The target was a DUF820-containing protein from Candidatus Moduliflexus flocculans.

Target sequence: MSPSKLHSYLQSALDAVFRQFPQFSVFANLTITIADADYIPDVCVYPKFAINFFEPDEIRMTELPQMVVEIVSPTQTIQEVLDKFPIYFQAGIQSCWLVVPQTKTVSVYIAPTQAQVVSMTGEVVDPVLNIRVPLDQIFA

Starting antibody Fv, with heavy (HC) and light (LC) chains each numbered sequentially: VH: QVQLVQSGAEVKKPGSSVKVSCKASGGDFIYAAIGWVRQAPGQGLEWMGVIYPVLKKIDYPQRFQGRVTITADESTATAYMELRSLRSDDTAVYYCARATEEGRSRGALKYWGQGTLVTVSS VL: DIQMTQSPSSLSASVGDRVTITCRASDMISYYLNWYQHKPGEAPKLLIYSASYLQTGVPSRFSGSGSGTDFTLTINNLQPEDFATYYCQQNYNLKYSFGGGTKVEIK

The predicted pose of the binder on its target:
């Protein structure tokens, strides 16, 4: 499953943005397991922990991230992406970002039915991660 | 405002079963985990299990595996806990609790029912 | 099942004291640790979630710290209404368990 040009560009931008915060460990395309099903959020953000390159590698994470980002691709609907958020939340993930390339919007969900939408010129505020990110750092 | 109202107190004989109900109002029933906790006289809080309606998953601690059944009815926004093969040491107050739906507090047990006293006596 | 061990099981303290309660998990639970206050005849009350965040309406004299396996609840300037039993509880990876409780009694 190959990402589109816009999806790939935004994933790279978001990875870079989150990696600027030293309190986080950031993963692109990490496989996480919830209730015996695998999910691959575009970005996973964990509280900082050490990476030990000498330990056996993990191909599926059972420890879940604090926050995930999903970027809508041309081959999926927004609803298909949003349908994952109740699963993520019930599993214990605390915030979910929906990124829509065509509208240059980011919606921060902290519950399945509760979002703050940021468009165009604002800042994305995540109260779970306690960060602020200018939209133009994402859509530059 | 989320509220949990439990069924009334019950007196049971050893060997029977009890089914306690927990009706939720406010909030969306399926998005939060519903757990069950009991406290016997003079004892601490004891975890009995949890249901995750969206994930369609139920988890019981090893101690209660095989004796407890937790279910939920979305149409009535009601969770149930059935404890079978009752013994006198099952005499306790039984609580339902709903996990919070707020970001960082997600999974914490913020909302509690009023408790249901179940007395098991011969 | 992840075992949660609280220390001490009970303690005696006076109004105005600083009280510290510890909680240890038998396995890594990251920050998925909550603290509750429980008084006889009442349902438990959530105090602290995600190890260190204060629930709305809880006085600022309560604080939590720790991550991984070792966690601490601190009550500063203990008040008469704080005499209760305190429980830690983890919710890591779709599983829940409670600590044994710490009874805080008036000295």
């Amino acid at each position: 499953m190959s990402p589109s040009k816009l999806h790939s560009y935004l994933q790279s931008a978001l990875d870079a943005v989150f990696r600027q915060f030293p309190q986080f460990s950031v993963f692109a395309n990490l496989t996480i397991t919830i209730a015996d099903a695998d999910y691959i959020p575009d970005v996973c953000v964990y509280p900082k922990f050490a990476i030990n390159f000498f330990e056996p590698d993990e191909i599926r994470m059972t420890e879940l991230p604090q926050m995930v980002v999903e970027i809508v691709s041309p081959t999926q609907t927004i609803q298909e992406v949003l349908d994952k958020f109740p699963i993520y939340f019930q599993a214990g993930i605390q915030s979910c970002w929906l990124v829509v390339p065509q509208t240059k919007t980011v919606s921060v969900y902290i519950a399945p039915t509760q979002a703050q939408v940021v468009s165009m010129t604002g800042e994305v505020v995540d109260p779970v991660l306690n960060i602020r990110v200018p939209l133009d750092q994402i859509f530059a | 405002q989320v509220q949990l109202v439990q069924s009334g107190a019950e007196v049971k004989k050893p060997g029977s079963s009890v089914k306690v109900s927990c009706k939720a109002s406010g909030g969306d029933f399926i998005y939060a985990a519903i757990g069950w906790v009991r406290q016997a006289p003079g004892q601490g809080l004891e975890w009995m299990g949890v249901i995750y309606p969206v994930l369609k998953k139920i988890d019981y601690p090893q101690r209660f595996q095989g004796r407890v059944t937790i279910t939920a009815d979305e149409s009535t926004a009601t969770a149930y806990m059935e404890l079978r093969s009752l013994r006198s040491d099952d005499t306790a107050v039984y609580y339902c609790a709903r996990a919070t739906e707020e970001g960082r507090s997600r999974g914490a047990l913020k909302y509690w029912g009023q408790g249901t006293l179940v007395t098991v006596s011969s | 099942d992840i075992q949660m061990t609280q220390s001490p099981s009970s303690l005696s303290a006076s109004v105005g004291d600083r009280v510290t309660i510890t909680c240890r998990a038998s396995d890594m639970i990251s920050y998925y640790l909550n603290w509750y206050q429980h008084k006889p005849g009442e349902a438990p009350k959530l105090l602290i979630y995600s190890a260190s965040y204060l629930q709305t309406g809880v006085p600022s004299r309560f604080s939590g710290s720790g991550s991984g396996t070792d966690f601490t609840l601190t009550i500063n300037n203990l008040q008469p209404e704080d005499f209760a039993t305190y429980y830690c509880q983890q919710n890591y990876n779709l599983k829940y368990s409670f600590g044994g409780g710490t009874k805080v009694e008036i000295k």

All structures and changes in binding reported here were predicted, not measured.

## Round 1: HC L55Y and LC S50N

Swapped into the starting design, HC L55Y and LC S50N greatly impaired predicted binding. HC Leu55, in CDR-H2, had packed against target Ile34, Ile87, Gln90 and Ala91 and hydrogen-bonded to Gln90 through its backbone, whereas LC Ser50 had only grazed target Gln94. The variant could not be placed reliably. Tyrosine may have been too bulky for the leucine's largely hydrophobic site, although the substitutions were not separated.

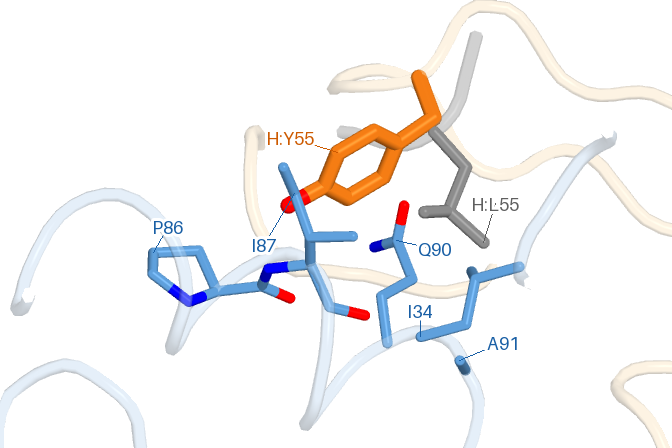
HC L55Y overlaid on the earlier pose near target Ile34, Ile87, Gln90 and Ala91, with the old side chain gray, the new one orange and target residues blue. Only one of the repeated predictions is pictured each time, with dashes for its possible hydrogen bonds; a bond that most other predictions lack is treated as absent in the text.

## Round 2: LC Y31Q

As a variant of the incumbent, still the starting design, LC Y31Q was predicted to bind about equally well. The CDR-L1 tyrosine had rested against target Pro47 and Gln66, while glutamine made no lasting contact. The ring's packing thus appeared dispensable, but the substitution brought no advantage and was not retained.

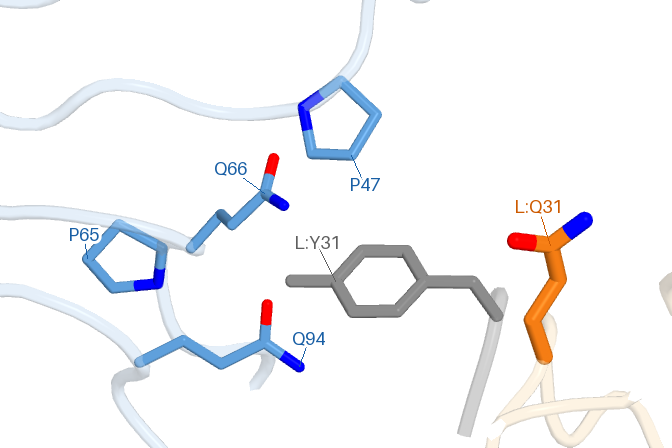
LC Y31Q beside target Pro47 and Gln66.

## Round 3: HC I30T and HC G103Y

When HC I30T and HC G103Y were introduced, the predicted verdict was severe impairment. HC Ile30 had hydrogen-bonded through its backbone to target Gln90, and HC Gly103, in CDR-H3, had paired backbone to backbone with the target strand at Ile110. No dependable binding mode emerged for the variant. Glycine permits close approach and unusual backbone angles, so tyrosine plausibly disrupted that pairing, though threonine may have contributed. Both were discarded.

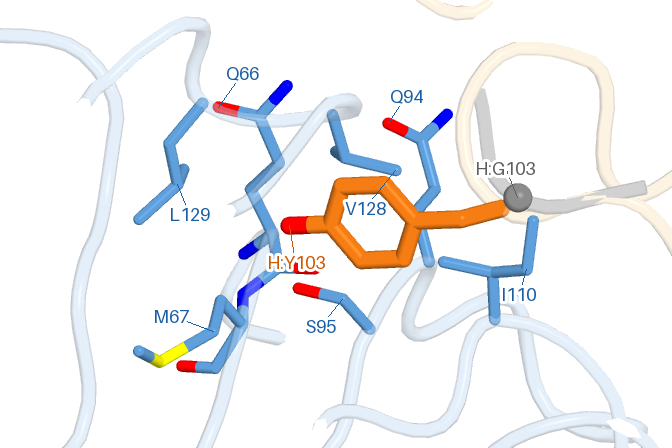
HC G103Y overlaid on the earlier pose near target Gln94, Ile110 and Val128.

## Round 4: HC A33P

HC A33P was evaluated for its effect on predicted binding, and the call was favorable. Alanine at this CDR-H1 position had scarcely reached Gln90, on a target helix, whereas proline packed against it. The compact ring probably filled a small gap and may also have stiffened the loop. This variant became the incumbent.

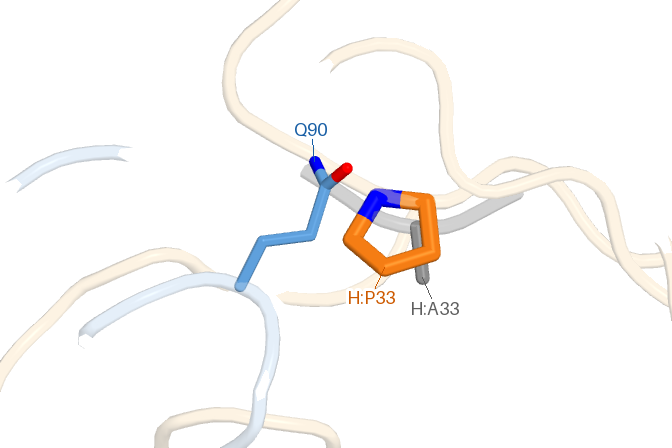
HC A33P beside target Gln90.

## Round 5: LC Y92H

The outcome of LC Y92H was a predicted gain in binding. In the incumbent, this CDR-L3 tyrosine had only brushed Glu63 in a target loop; histidine formed a hydrogen bond with it. The shorter ring presumably placed a donor where the carboxylate could accept it. The substitution was carried forward alongside HC Pro33.

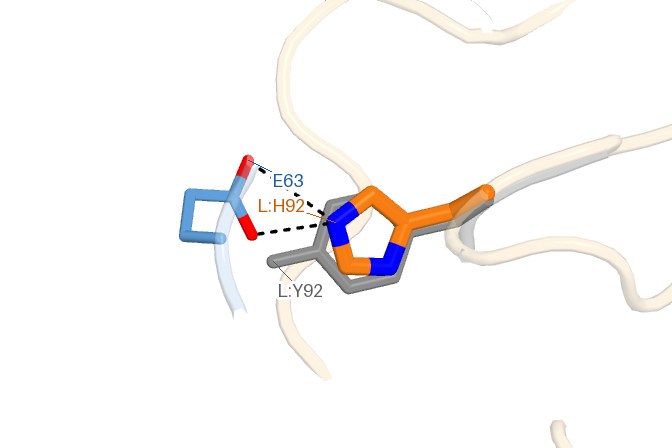
LC Y92H beside target Glu63.

## Round 6: LC L94I

Swapped into the incumbent, LC L94I did not appreciably alter modelled binding. Leucine and isoleucine both packed against target Ala91, suggesting that this small hydrophobic contact was indifferent to where the side chain branched. Leucine remained.

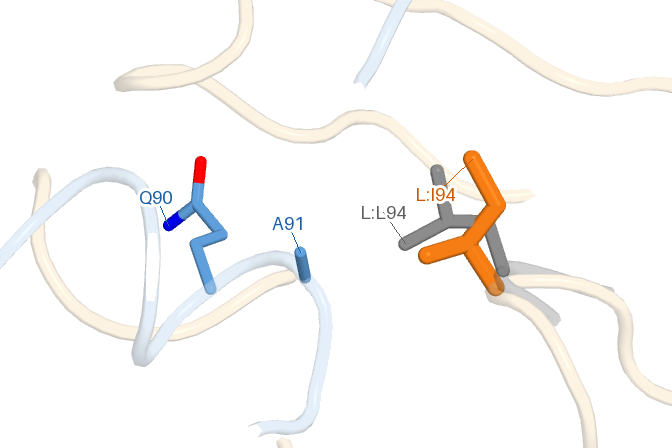
LC L94I near target Gln90 and Ala91.

## Round 7: HC T100S and LC Y32R

The variant carrying HC T100S and LC Y32R was a stronger predicted binder than the incumbent. Neither threonine nor serine at HC position 100 engaged the target consistently. LC Tyr32 had lain at the fringe of target Glu63, Leu64 and Gly92, whereas arginine hydrogen-bonded to the Gly92 backbone. A long, flexible donor suits an exposed carbonyl, making arginine the likelier cause, but an indirect effect of serine on CDR-H3 could not be excluded. Both entered the incumbent.

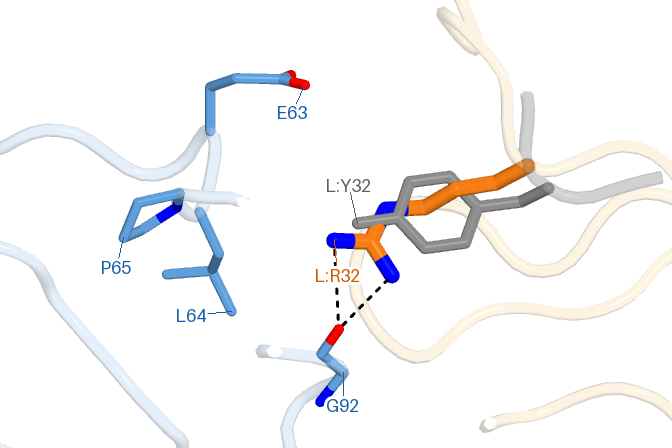
LC Y32R near target Glu63, Leu64 and Gly92.

## Round 8: HC R106Y and LC N93S

With HC R106Y and LC N93S introduced, the computed verdict was a large impairment. HC Arg106 had packed against target Phe89, Gly92 and Gln94 and hydrogen-bonded to the Ile110 backbone. Tyrosine lay against Phe89 and Gln90 without that bond. LC Asn93 had merely skimmed target Thr62, Glu63 and Leu64, and serine skimmed only Thr62. Losing the arginine's reach and hydrogen bonding seemed the more probable explanation, and the pair was dropped.

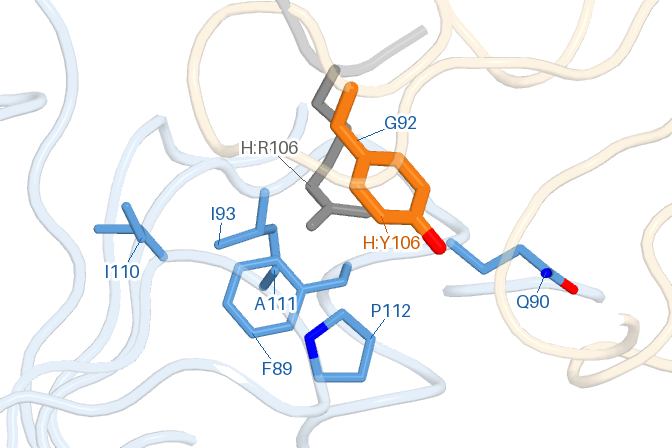
HC R106Y near target Phe89, Gln90, Gly92 and Ile110.

## Round 9: HC P33F

HC P33F was assessed next, and the prediction was strongly unfavorable. Proline had fitted against target Gln90, but with phenylalanine the complex could not be modelled with confidence. Taken with the original alanine, this suggested a space that accommodated a small ring but not a large aromatic group. Proline stayed.

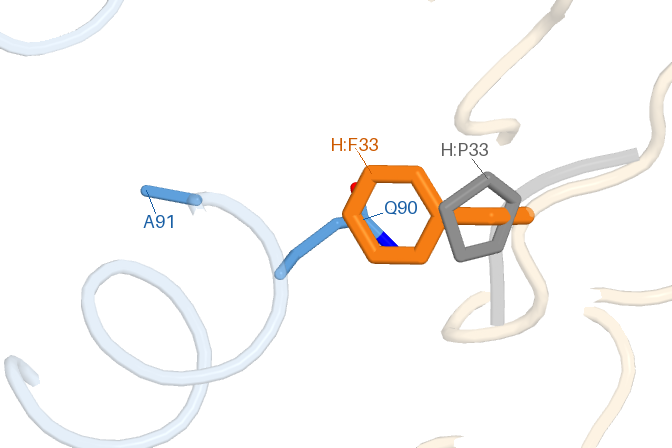
HC P33F overlaid on the earlier pose near target Gln90 and Ala91.

## Round 10: LC Y31N and LC N93G

The outcome of LC Y31N with LC N93G was no real change in predicted binding. LC Tyr31 had packed against target Pro47, Gln66 and Gln94, and LC Asn93 had lightly touched Thr62 to Leu64. Neither replacement held a contact, although HC Tyr31 gained packing against target Thr113. As in round 2, the LC tyrosine seemed expendable, and so did the asparagine. The incumbent was unchanged.

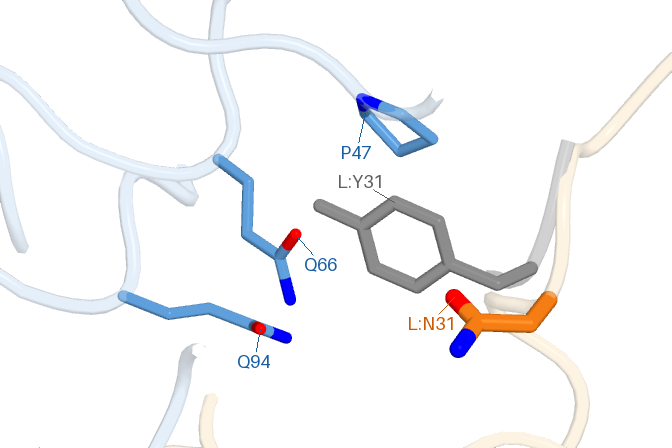
LC Y31N near target Pro47, Gln66 and Gln94.

## Round 11: HC R104F

Placed in the incumbent, HC R104F impaired predicted binding. The CDR-H3 arginine had hydrogen-bonded to the backbone of target Pro127 and Val128 and packed against Val128. Phenylalanine lay against target Gln94 instead, and LC Tyr31 lost its packing on target Gln66. A side chain without donors could not satisfy the loop's carbonyls, which probably explained the decline. Arginine was kept.

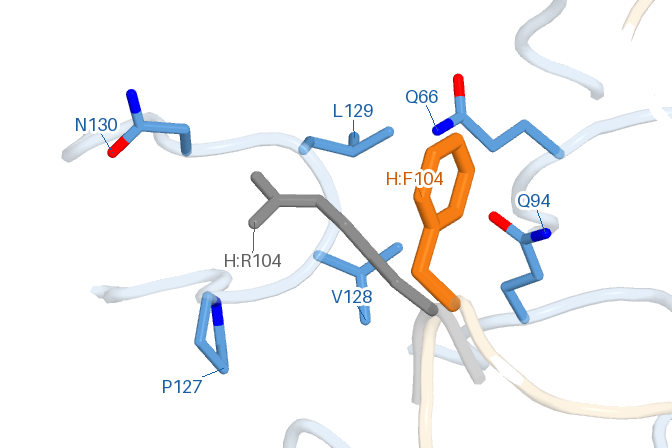
HC R104F near target Gln94, Pro127 and Val128.

## Round 12: HC V54N and HC R104M

The variant combining HC V54N and HC R104M was predicted to be a much weaker binder. HC Val54 had packed against target Pro86, Ile87 and Gln90, with a backbone hydrogen bond to Gln90, while HC Arg104 had held the Pro127–Val128 backbone. The new pose was too uncertain to interpret. Asparagine put a polar group at a hydrophobic patch, and methionine, like phenylalanine, lacked arginine's donors. Either could have been costly, and neither was adopted.

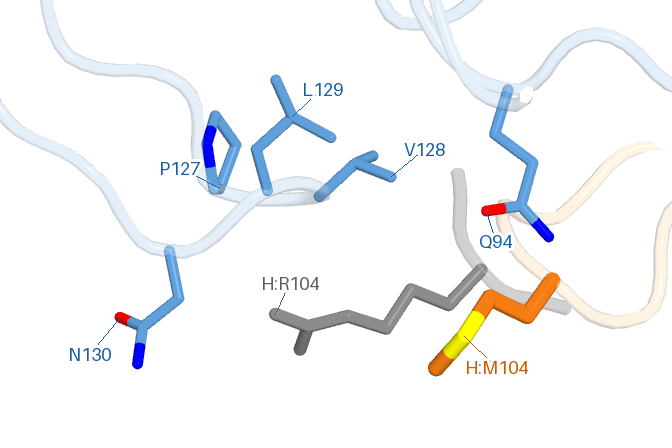
HC R104M near target Pro127 and Val128.

## Round 13: HC L55F

When HC L55F was introduced, the predicted verdict was a large impairment. Phenylalanine preserved the leucine's contacts with target Ile34, Ile87, Gln90 and Ala91 and added Ala35. Elsewhere, HC Lys57 gained a salt bridge to target Asp36, LC Arg32 a hydrogen bond to the target Pro65 backbone, and LC Asn93 packing on target Thr62. However, hydrogen bonds from the HC Ile30 backbone to target Gln90 and from LC His92 to target Glu63 disappeared.

These contacts alone did not explain so large a decline. The ring may have wedged the antibody out of its preferred position, consistent with the tyrosine variant of round 1. Leucine was retained.

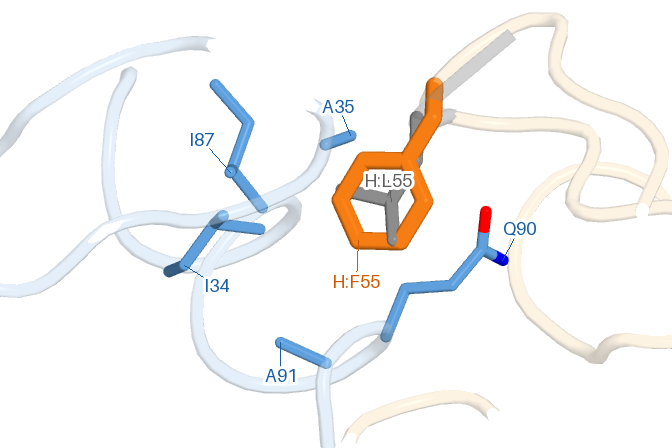
HC L55F near target Ile34, Ala35, Ile87, Gln90 and Ala91.

## Round 14: HC I30W and HC R106Y

HC I30W and HC R106Y were evaluated together, and the computed call was strongly unfavorable. Tryptophan preserved the isoleucine's backbone hydrogen bond to target Gln90. Tyrosine again packed against target Phe89 and Gln90, forfeiting the arginine's contacts with Gly92 and Gln94 and its bond to Ile110. Although R106Y was never tested alone, a large loss alongside two different partners pointed to it as the probable cause. The incumbent stood.

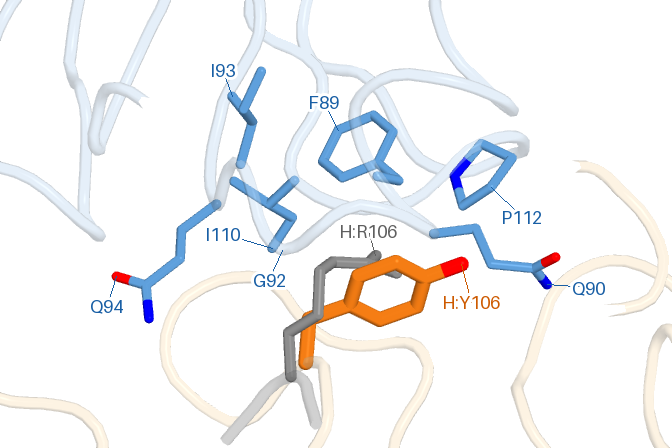
HC R106Y near target Phe89, Gln90, Gln94 and Ile110.

## The resulting design and the target's preferences

The best design, reached in round 7, carried HC A33P, HC T100S, LC Y32R and LC Y92H. It had a confidently modelled interface and was predicted to bind far better than the starting antibody.

Its sequence was: VH: QVQLVQSGAEVKKPGSSVKVSCKASGGDFIYAPIGWVRQAPGQGLEWMGVIYPVLKKIDYPQRFQGRVTITADESTATAYMELRSLRSDDTAVYYCARASEEGRSRGALKYWGQGTLVTVSS VL: DIQMTQSPSSLSASVGDRVTITCRASDMISYRLNWYQHKPGEAPKLLIYSASYLQTGVPSRFSGSGSGTDFTLTINNLQPEDFATYYCQQNHNLKYSFGGGTKVEIK

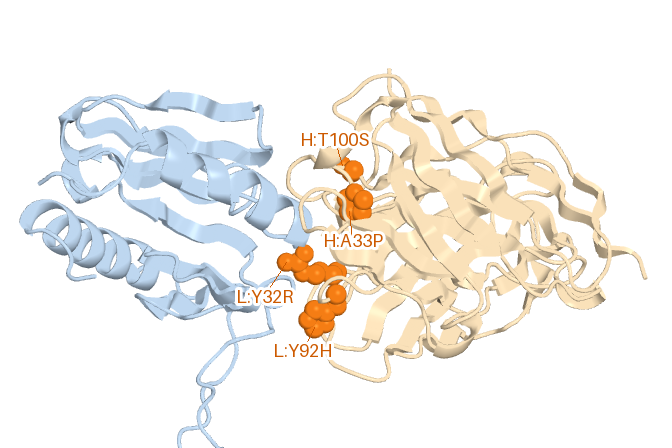
The final complex, with the target pale blue, the binder pale orange and side chains differing from the start as orange spheres.

The interface centred on target Gln90, which hydrogen-bonded to the backbones of HC Ile30, Tyr31, Val54 and Leu55 and packed against HC Tyr52. Around this helix, the predictions favored compact, nonpolar side chains: proline at HC 33, leucine at HC 55 and probably valine at HC 54.

Along the neighbouring target strand and loops, they favored hydrogen bonding. Arginine suited HC 104, facing the Pro127–Val128 backbone, and apparently also HC 106 and LC 32, facing the Ile110 and Gly92 backbones. Histidine at LC 92 suited Glu63, and glycine at HC 103 probably allowed close pairing with Ile110. LC 31 and 93 tolerated smaller residues, and LC 94 accepted leucine or isoleucine.

The predictions argued against aromatic bulk at HC 33 and 55, and probably at HC 103, and against exchanging the arginines at HC 104 and 106 for side chains unable to hydrogen-bond to the target's backbone in the same way.